Designing a nanobody against UDP-N-acetylmuramoyl-L-alanyl-D-glutamate synthetase

The target is UDP-N-acetylmuramoyl-L-alanyl-D-glutamate synthetase from Bacilli: MKVIDQFKNKKVLVLGLAKSGESAARLLDKLGAIVTVNDGKPFEDNPAAQSLLEEGIKVVTGGHPLELLDEEFALMVKNPGITYSNPMIEKALAKGIPVLTEVELAYLISEAPIVGITGSNGKTTTTTMIGEVLTAAGQHGLLSGNIGYPASQVAQTASDKDTLVMELSSFQLMGVQEFHPETCGYYQPHANSYRLSWFF

The starting binder is a nanobody, numbered sequentially along its chain: DVQLQESGGGLVQAGGSLRLSCAASGSISSFYLAGWWRQAPGKEREFVARIFRDGYIRLADSVKGRFTISIDSAENTLALQMNRLKPEDTAVYYCFAKESDTYWGQGTQVTVSS

A model of the two together, with the target as the first chain:
Amino acid sequence: MKVIDQFKNKKVLVLGLAKSGESAARLLDKLGAIVTVNDGKPFEDNPAAQSLLEEGIKVVTGGHPLELLDEEFALMVKNPGITYSNPMIEKALAKGIPVLTEVELAYLISEAPIVGITGSNGKTTTTTMIGEVLTAAGQHGLLSGNIGYPASQVAQTASDKDTLVMELSSFQLMGVQEFHPETCGYYQPHANSYRLSWFF
Amino acid sequence: DVQLQESGGGLVQAGGSLRLSCAASGSISSFYLAGWWRQAPGKEREFVARIFRDGYIRLADSVKGRFTISIDSAENTLALQMNRLKPEDTAVYYCFAKESDTYWGQGTQVTVSS
Repeated sequence: MKVIDQFKNKKVLVLGLAKSGESAARLLDKLGAIVTVNDGKPFEDNPAAQSLLEEGIKVVTGGHPLELLDEEFALMVKNPGITYSNPMIEKALAKGIPVLTEVELAYLISEAPIVGITGSNGKTTTTTMIGEVLTAAGQHGLLSGNIGYPASQVAQTASDKDTLVMELSSFQLMGVQEFHPETCGYYQPHANSYRLSWFF
Repeated sequence: DVQLQESGGGLVQAGGSLRLSCAASGSISSFYLAGWWRQAPGKEREFVARIFRDGYIRLADSVKGRFTISIDSAENTLALQMNRLKPEDTAVYYCFAKESDTYWGQGTQVTVSS
């Protein structure tokens, strides 16, 4: 993975602990951030939070206390499944705190070129087919994003000999800043046909 | 099942140095994360130092510039070099290693006298 310093000693809030939230928290911690994780699930029923605490990551569980944002966070990384109407996100935005998804983190650290697949329907099928075509061509197409493993997890071990094939939702794309995939496909089914648009 | 054994604890005067070692029954360099926690009397455990499989290092602010963490592949040990020790560093020091599960050592006492 690429060596980056931009998160070093920065306070970062990770909102929500699904697989992407865990991956983001661990990556940010490894990069030298001062990470706090907030998750709604109580600590006693939250193996992910317990595991992160054992690794030295601060966790705030059992709710979403708005006073947590009285601290001076430089960044929020949200689980893509949490809507922008969430009061924690609204408060962060009102304070001028950037709100990202883990897709941005994957981009920043990835040594592998990225192929992004987005659209209304058929993203998973298209993403999987591209991965299979790359494999049949003797290349390493690593599936990530909205399917498979979190993009920020896969990007940590991917080399410039691999290709990250990312399934991307609109919510993941709303939370990016520097994200520029090598190739981006917009997949849109239409009646009994399909349209695939490529962007560079 | 991984067994971890700490050594190198003891009594030292303030300003002195100690080197803690942690021997593992498996290859210590194969774990995603390895490191040291400490617990002072009447206090909660606190993070001291962590080293990742790919060589990234995280130190607690209270020990930056004084402590160094490393893996000795030839000895298959995790080490904590502790310099310029303070009475506040007095604690039981625990080695840990993590892959999917977390493995802990028994702890070794470090006592820093003023």

All structures and binding effects here are predicted by computer, and none is measured in a laboratory.

1. Y32F with R58G in the binder is worth a look, because it is predicted to impair binding severely. In the starting design, binder R58 forms a salt bridge with target D29, hydrogen bonds to the target backbone at D29 and A33, and rests against target G32. Binder Y32 only grazes target R26 and E55. The candidate cannot be placed reliably on the target. Losing the arginine side chain is the likelier cause, although the mutations are not tested separately.

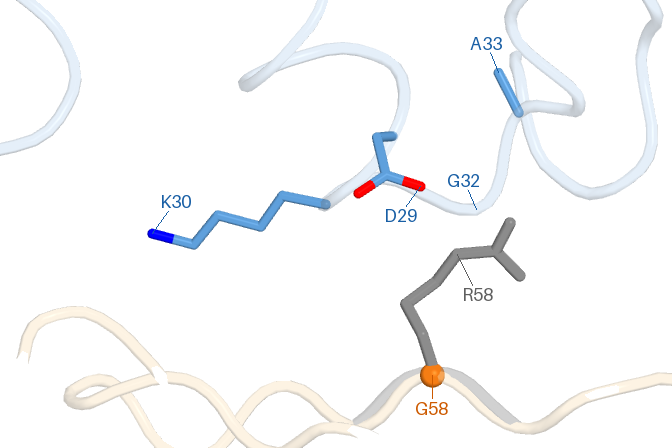
R58G overlaid on the starting pose near target D29, K30, G32 and A33, with the old side chain gray, the new residue orange and target residues blue. In every panel, a dashed line is a polar contact in that particular model; a bond that most other predictions lack is treated as absent in the text.

2. Bottom line on Y56K with R58K: predicted binding is essentially unaffected. Binder K58 keeps a positive charge paired with target D29 and now hydrogen bonds to the backbone of target G56. Binder K56 gives up the tyrosine's packing against target M1 and K30, and binder D54 loses its salt bridge to that lysine. New framework packing, from binder W37 and F47, may compensate. The starting design remains the parent sequence, the best so far and the base for the next candidate.

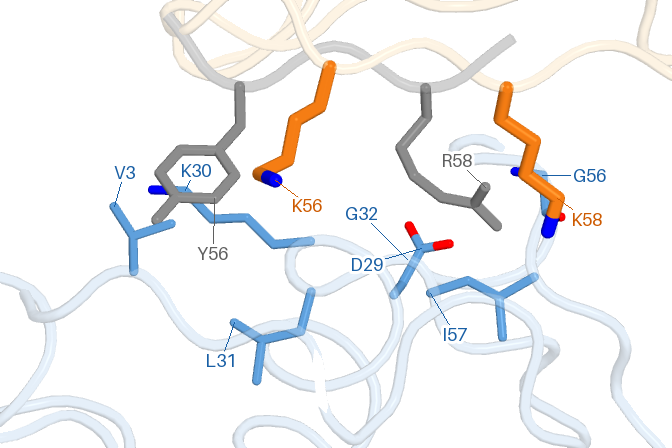
R58K and Y56K beside target D29, K30 and G56.

3. F52Y with Y56R likely disfavors complex formation in the model. In the parent sequence, both aromatic rings lie against target K30, whose long hydrocarbon stem offers a nonpolar surface. The mutations add a hydroxyl and a positive charge near that lysine, which may suit it poorly. With no dependable pose for the candidate, this remains an inference.

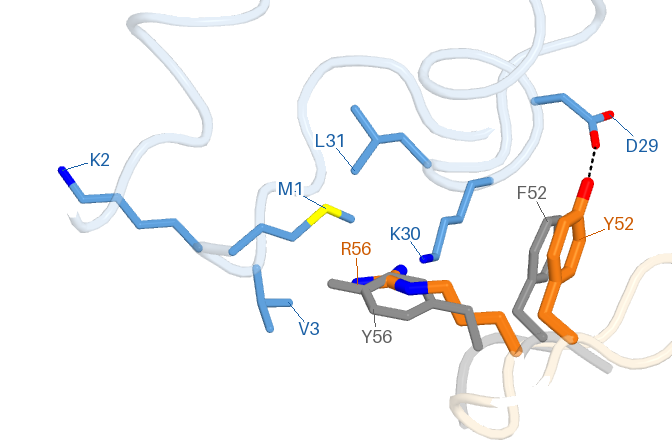
Y56R and F52Y beside target M1, D29 and K30.

4. The combination of Y32G, F52S and Y56L is worth a look, because it impairs predicted binding. It removes the rings that flank target K30, along with the tyrosine near target R26 and E55. Glycine and serine offer little packing surface in return, a plausible reason why no clear binding mode emerges.

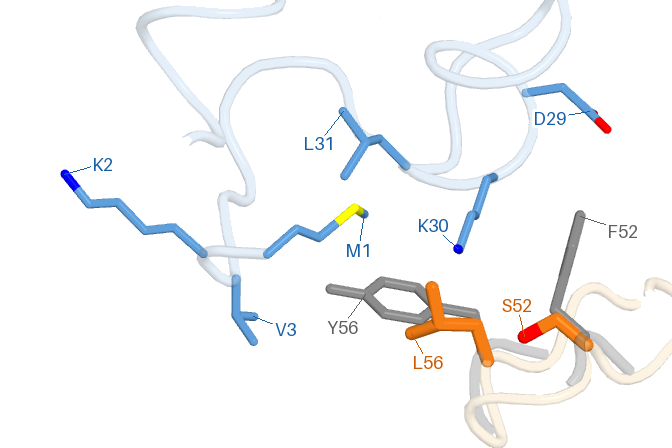
Y56L and F52S overlaid on the earlier pose, near target M1, D29 and K30.

5. Bottom line on R50P, D54N and Y56F: much poorer predicted binding. In the parent sequence, binder R50 pairs with target D29 and hydrogen bonds to the backbone of target E55, while binder D54 pairs with target K30. Both binder charges disappear here, and proline may also distort the strand. These changes probably outweigh the lost tyrosine hydroxyl, but the modelled complex is too uncertain to tell.

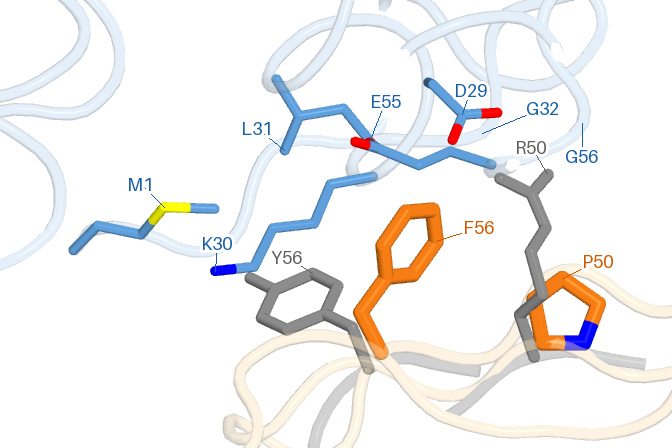
Y56F and R50P overlaid on the earlier pose, near target D29, K30 and E55.

6. Y56W, F96I and K98S together likely disfavor complex formation, by a large computed margin. Binder K98 normally hydrogen bonds to target S51 and forms salt bridges with target E54 and E55. A short, neutral serine is unlikely to serve this acidic patch as well. The bulkier ring near target K30 and the change at binder F96, which only brushes target E54, may contribute too. No trustworthy pose is found.

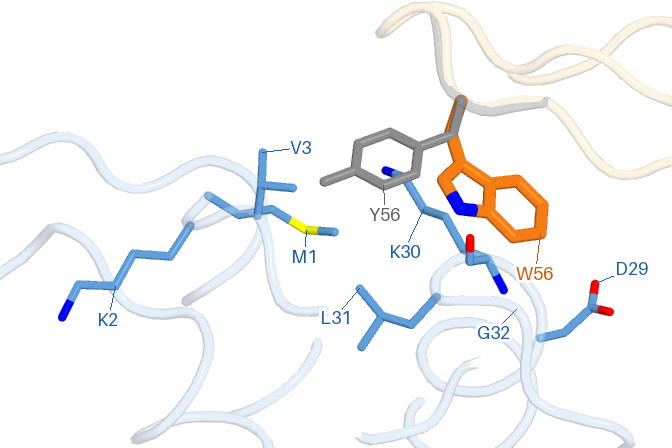
Y56W overlaid on the earlier pose, near target M1, D29 and K30.

7. Y32R with R58K is worth a look, because it improves predicted binding. Binder R32 turns a marginal contact into a salt bridge with target E55, despite lying near the like charge of target R26. Binder K58 pairs with target D29 and reaches the backbone of target G56. Framework W37 shifts its packing to target L53 and E54, and framework F47 meets target E55 as binder R50 lets go of it. R58K brings no net gain in candidate 2, which points to Y32R without isolating it. Both mutations enter the parent sequence.

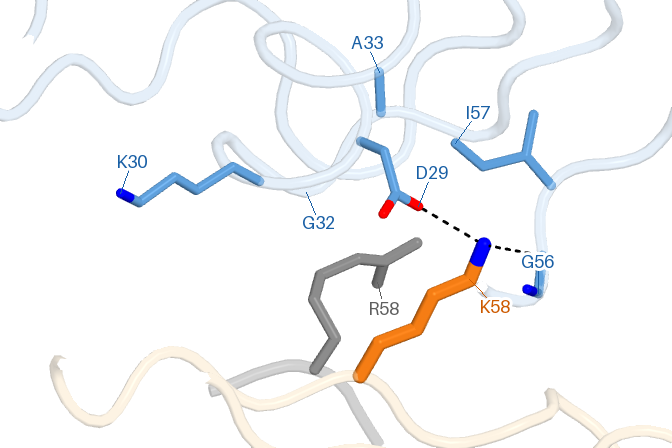
R58K beside target D29, A33 and G56.

8. Bottom line on R32K with K98L: far poorer predicted binding. Lysine preserves the charge at binder position 32, but leucine at 98 can supply neither the hydrogen bond to target S51 nor the salt bridge to target E54. The candidate finds no convincing placement. As in candidate 6, removing a positive charge from the acidic patch is a reasonable suspect.

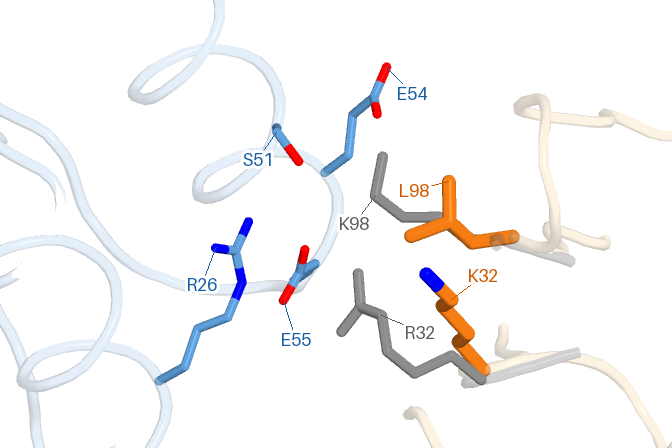
K98L and R32K overlaid on the earlier pose, near target R26, S51, E54 and E55.

9. R32K with R50Y likely disfavors complex formation, and the predicted loss is large. Tyrosine cannot replace the salt bridge from binder R50 to target D29, and the shorter lysine may reach target E55 less easily than arginine. The new contacts are unresolved. Because R32K also appears in candidate 8, it cannot be assumed harmless merely for keeping its charge.

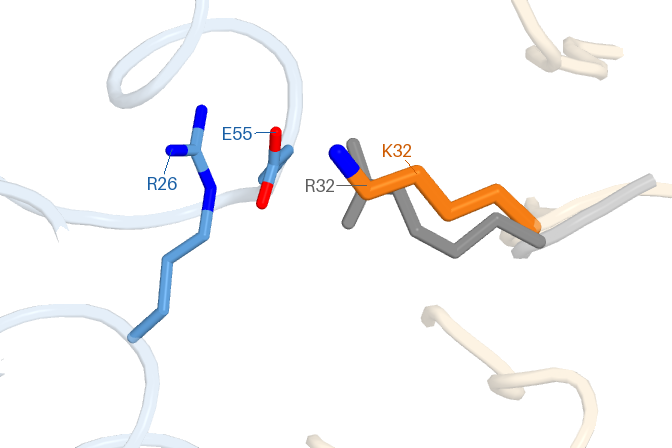
R32K overlaid on the earlier pose, near target R26 and E55.

10. The set D54N, Y56F and K98R is worth a look, because it sharply impairs computed binding. Asparagine removes the negative charge facing target K30. Arginine keeps the positive charge facing target E54, but its broad, flat tip may fit differently beside target S51. No reliable geometry separates these effects, and D54N and Y56F also accompany the large loss in candidate 5.

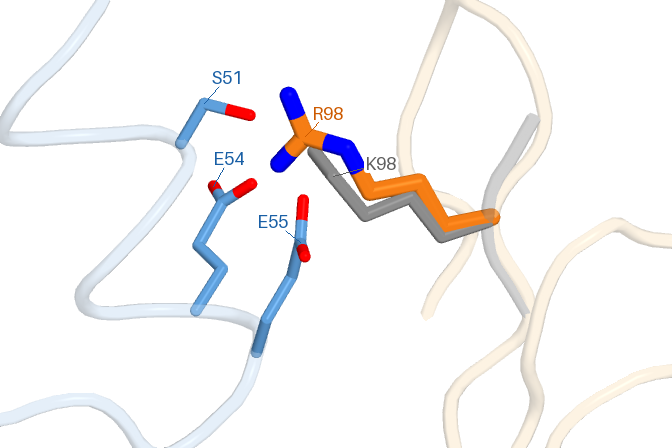
K98R overlaid on the earlier pose, near target S51, E54 and E55.

11. Bottom line on F52L with Y56P: greatly improved predicted binding. Binder P56 still sits against target K30, while binder L52 only skims target D29 and K30. Binder R50 regains its hydrogen bond to the backbone of target E55, and binder K98 adds one to the backbone of target S51. Against that, binder K98 nears the positive target R26, and binder D54 loses its salt bridge. Smaller side chains and a loop stiffened by proline may let the binder seat better, though the contacts alone hardly explain so large a gain. Both mutations join the parent sequence.

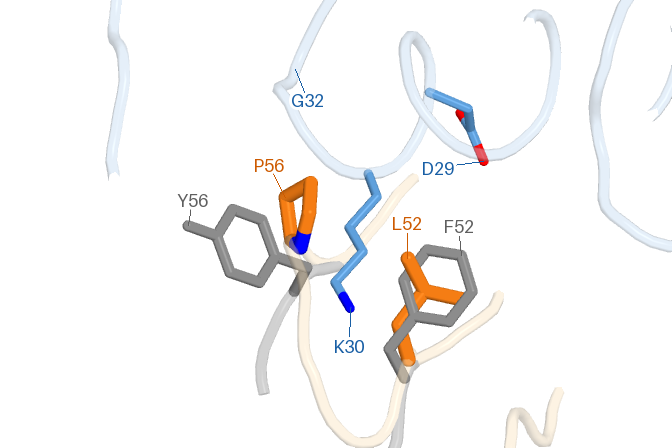
Y56P and F52L near target D29, K30 and G32, with the earlier binder overlaid on the new pose.

12. R32S with T102L likely disfavors complex formation, with a steep predicted drop. Serine gives up the charge that pairs with target E55. Leucine lacks the hydroxyl of binder T102, which both hydrogen bonds to and rests on target E54. The candidate's placement is uncertain, plausibly because these neighboring glutamates lose polar partners together.

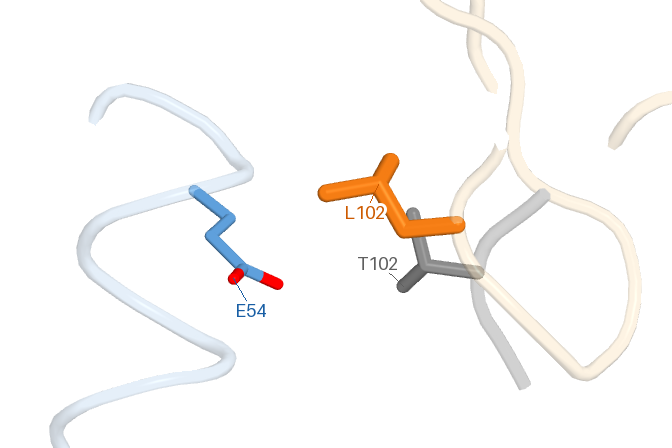
T102L beside target E54.

13. L33I with E99D is worth a look, because it leaves predicted binding about where it is. Binder I33 leans on target E55 as leucine does, and binder position 99 makes no lasting target contact with either acid. These conservative changes appear tolerated, but the parent sequence stays as it is.

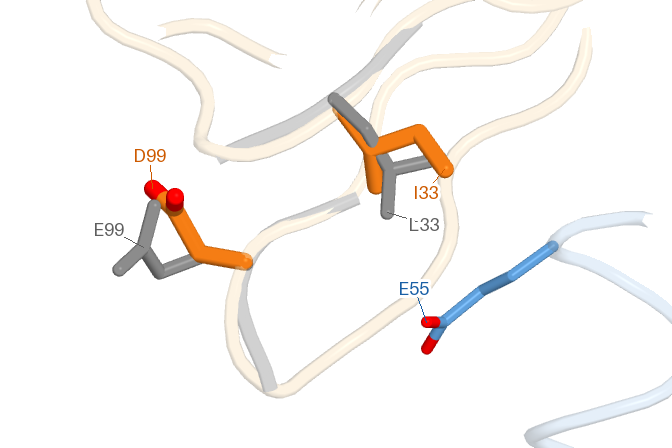
L33I and E99D, shown with target E55.

14. Bottom line on L33I with S100D: computed binding is practically unaffected. Binder I33 again preserves the packing against target E55, and binder D100, like the serine it replaces, has no steady target partner. The salt bridge from binder D54 to target K30 returns without a clear benefit, so an added contact need not mean a better design. Neither mutation is adopted here.

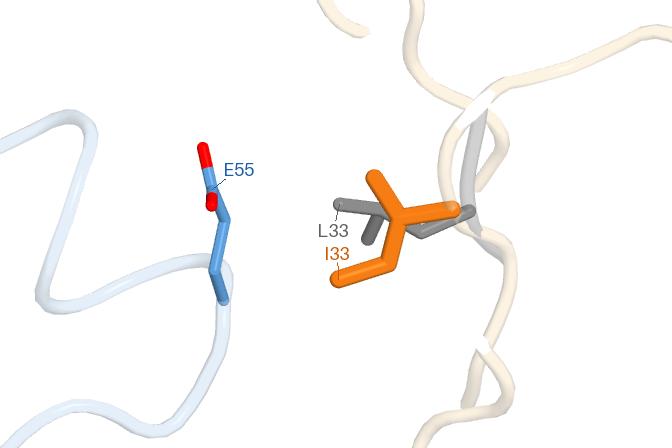
L33I beside target E55.

15. L33S, P56L and T102M together likely disfavor complex formation, and strongly so in the prediction. Serine offers less surface to target E55, leucine removes the proline constraint near target K30, and methionine has no hydroxyl for target E54. Any of these could matter, and the model gives no settled pose to distinguish them.

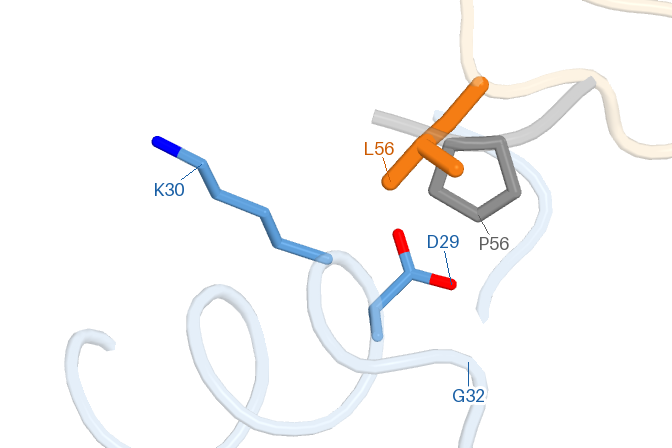
P56L overlaid on the earlier pose, near target D29, K30 and G32.

16. The combination of R50A, F96L and T102V is worth a look, because it greatly impairs predicted binding. Alanine cannot maintain the arginine's links to target D29 and the backbone of target E55. Valine matches threonine in shape but lacks its hydroxyl for target E54. These polar losses probably matter more than the glancing contact of binder F96 with that glutamate, although no reliable complex is available to check.

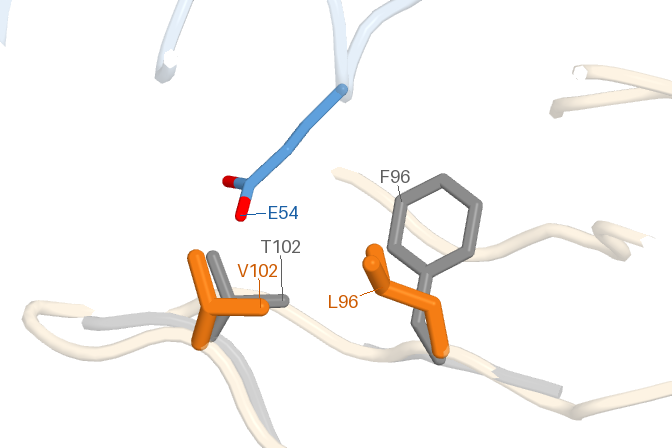
T102V and F96L overlaid on the earlier pose, near target E54.

17. Bottom line on L33I, I57T and S100D: improved predicted binding. Binder I33 stays against target E55, binder D54 again pairs with target K30, and binder R50 moves its backbone hydrogen bond from target E55 to target D29. Only I57T distinguishes this candidate from candidate 14, so it appears to make the difference in this background. Neither binder T57 nor D100 contacts the target steadily, suggesting an indirect effect, perhaps on the shape of the CDR2 loop. All three mutations enter the parent sequence.

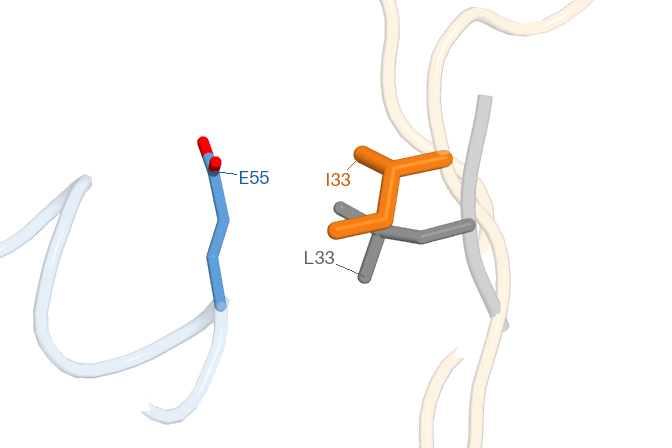
L33I, shown with target E55.

18. P56R with F96R likely disfavors complex formation, by a wide predicted margin. Binder R56 trades the compact proline for a flexible positive side chain beside target K30. Binder R96 puts a charge where an aromatic ring only skirts target E54. Repulsion or disturbed packing within the binder could be responsible, but the pose is unresolved, and lysine at 56 is tolerated in candidate 2. Neither mutation is kept.

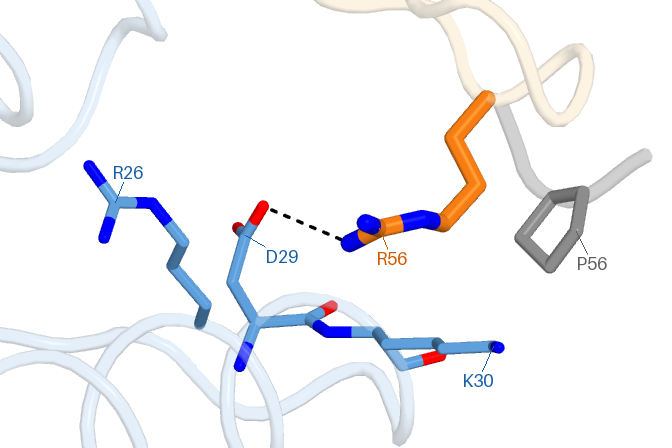
P56R beside target R26, D29 and K30.

The best design overall is candidate 17, which carries Y32R, L33I, F52L, Y56P, I57T, R58K and S100D. It is predicted to bind far better than the starting design, and its interface is modelled with confidence.

Final sequence: DVQLQESGGGLVQAGGSLRLSCAASGSISSFRIAGWWRQAPGKEREFVARILRDGPTKLADSVKGRFTISIDSAENTLALQMNRLKPEDTAVYYCFAKEDDTYWGQGTQVTVSS

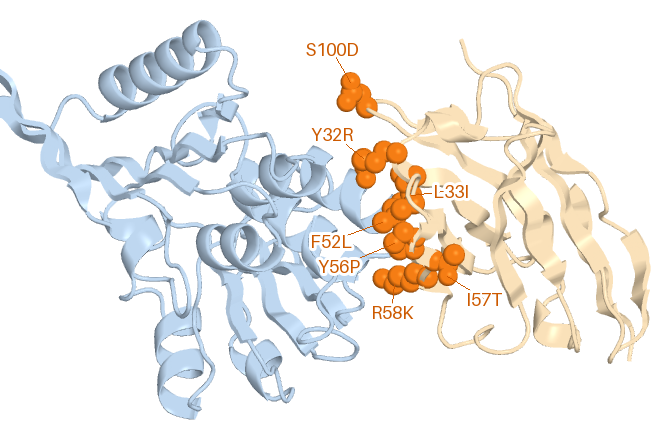
The whole final complex, with the target pale blue, the binder pale orange and side chains that differ from the start as orange spheres.

The predictions favor a binder that meets the target's acidic residues with long, positive side chains. Binder R50 and K58 engage target D29, binder R32 engages target E55, and binder K98 reaches target S51, E54 and E55. A small hydroxyl-bearing residue, binder T102, also serves target E54. Nonpolar packing surrounds these polar contacts: leucine or isoleucine at binder position 33 and the framework aromatics W37, F47 and W104 cover the target from L53 to G56.

Around target K30, the predictions favor leucine at binder position 52 together with proline at 56. Binder D54 supplies an opposite charge there, although its salt bridge comes and goes, and threonine at binder position 57 seems to help indirectly.

The changes to avoid are stripping the charge from binder R32, R50, D54, K58 or K98, making T102 nonpolar, and replacing P56 or F96. Each accompanies large predicted losses, always alongside other mutations, so the individual costs remain uncertain. Even swaps between lysine and arginine deserve caution, since R58K is accommodated while R32K and K98R appear only in candidates predicted to bind much more weakly.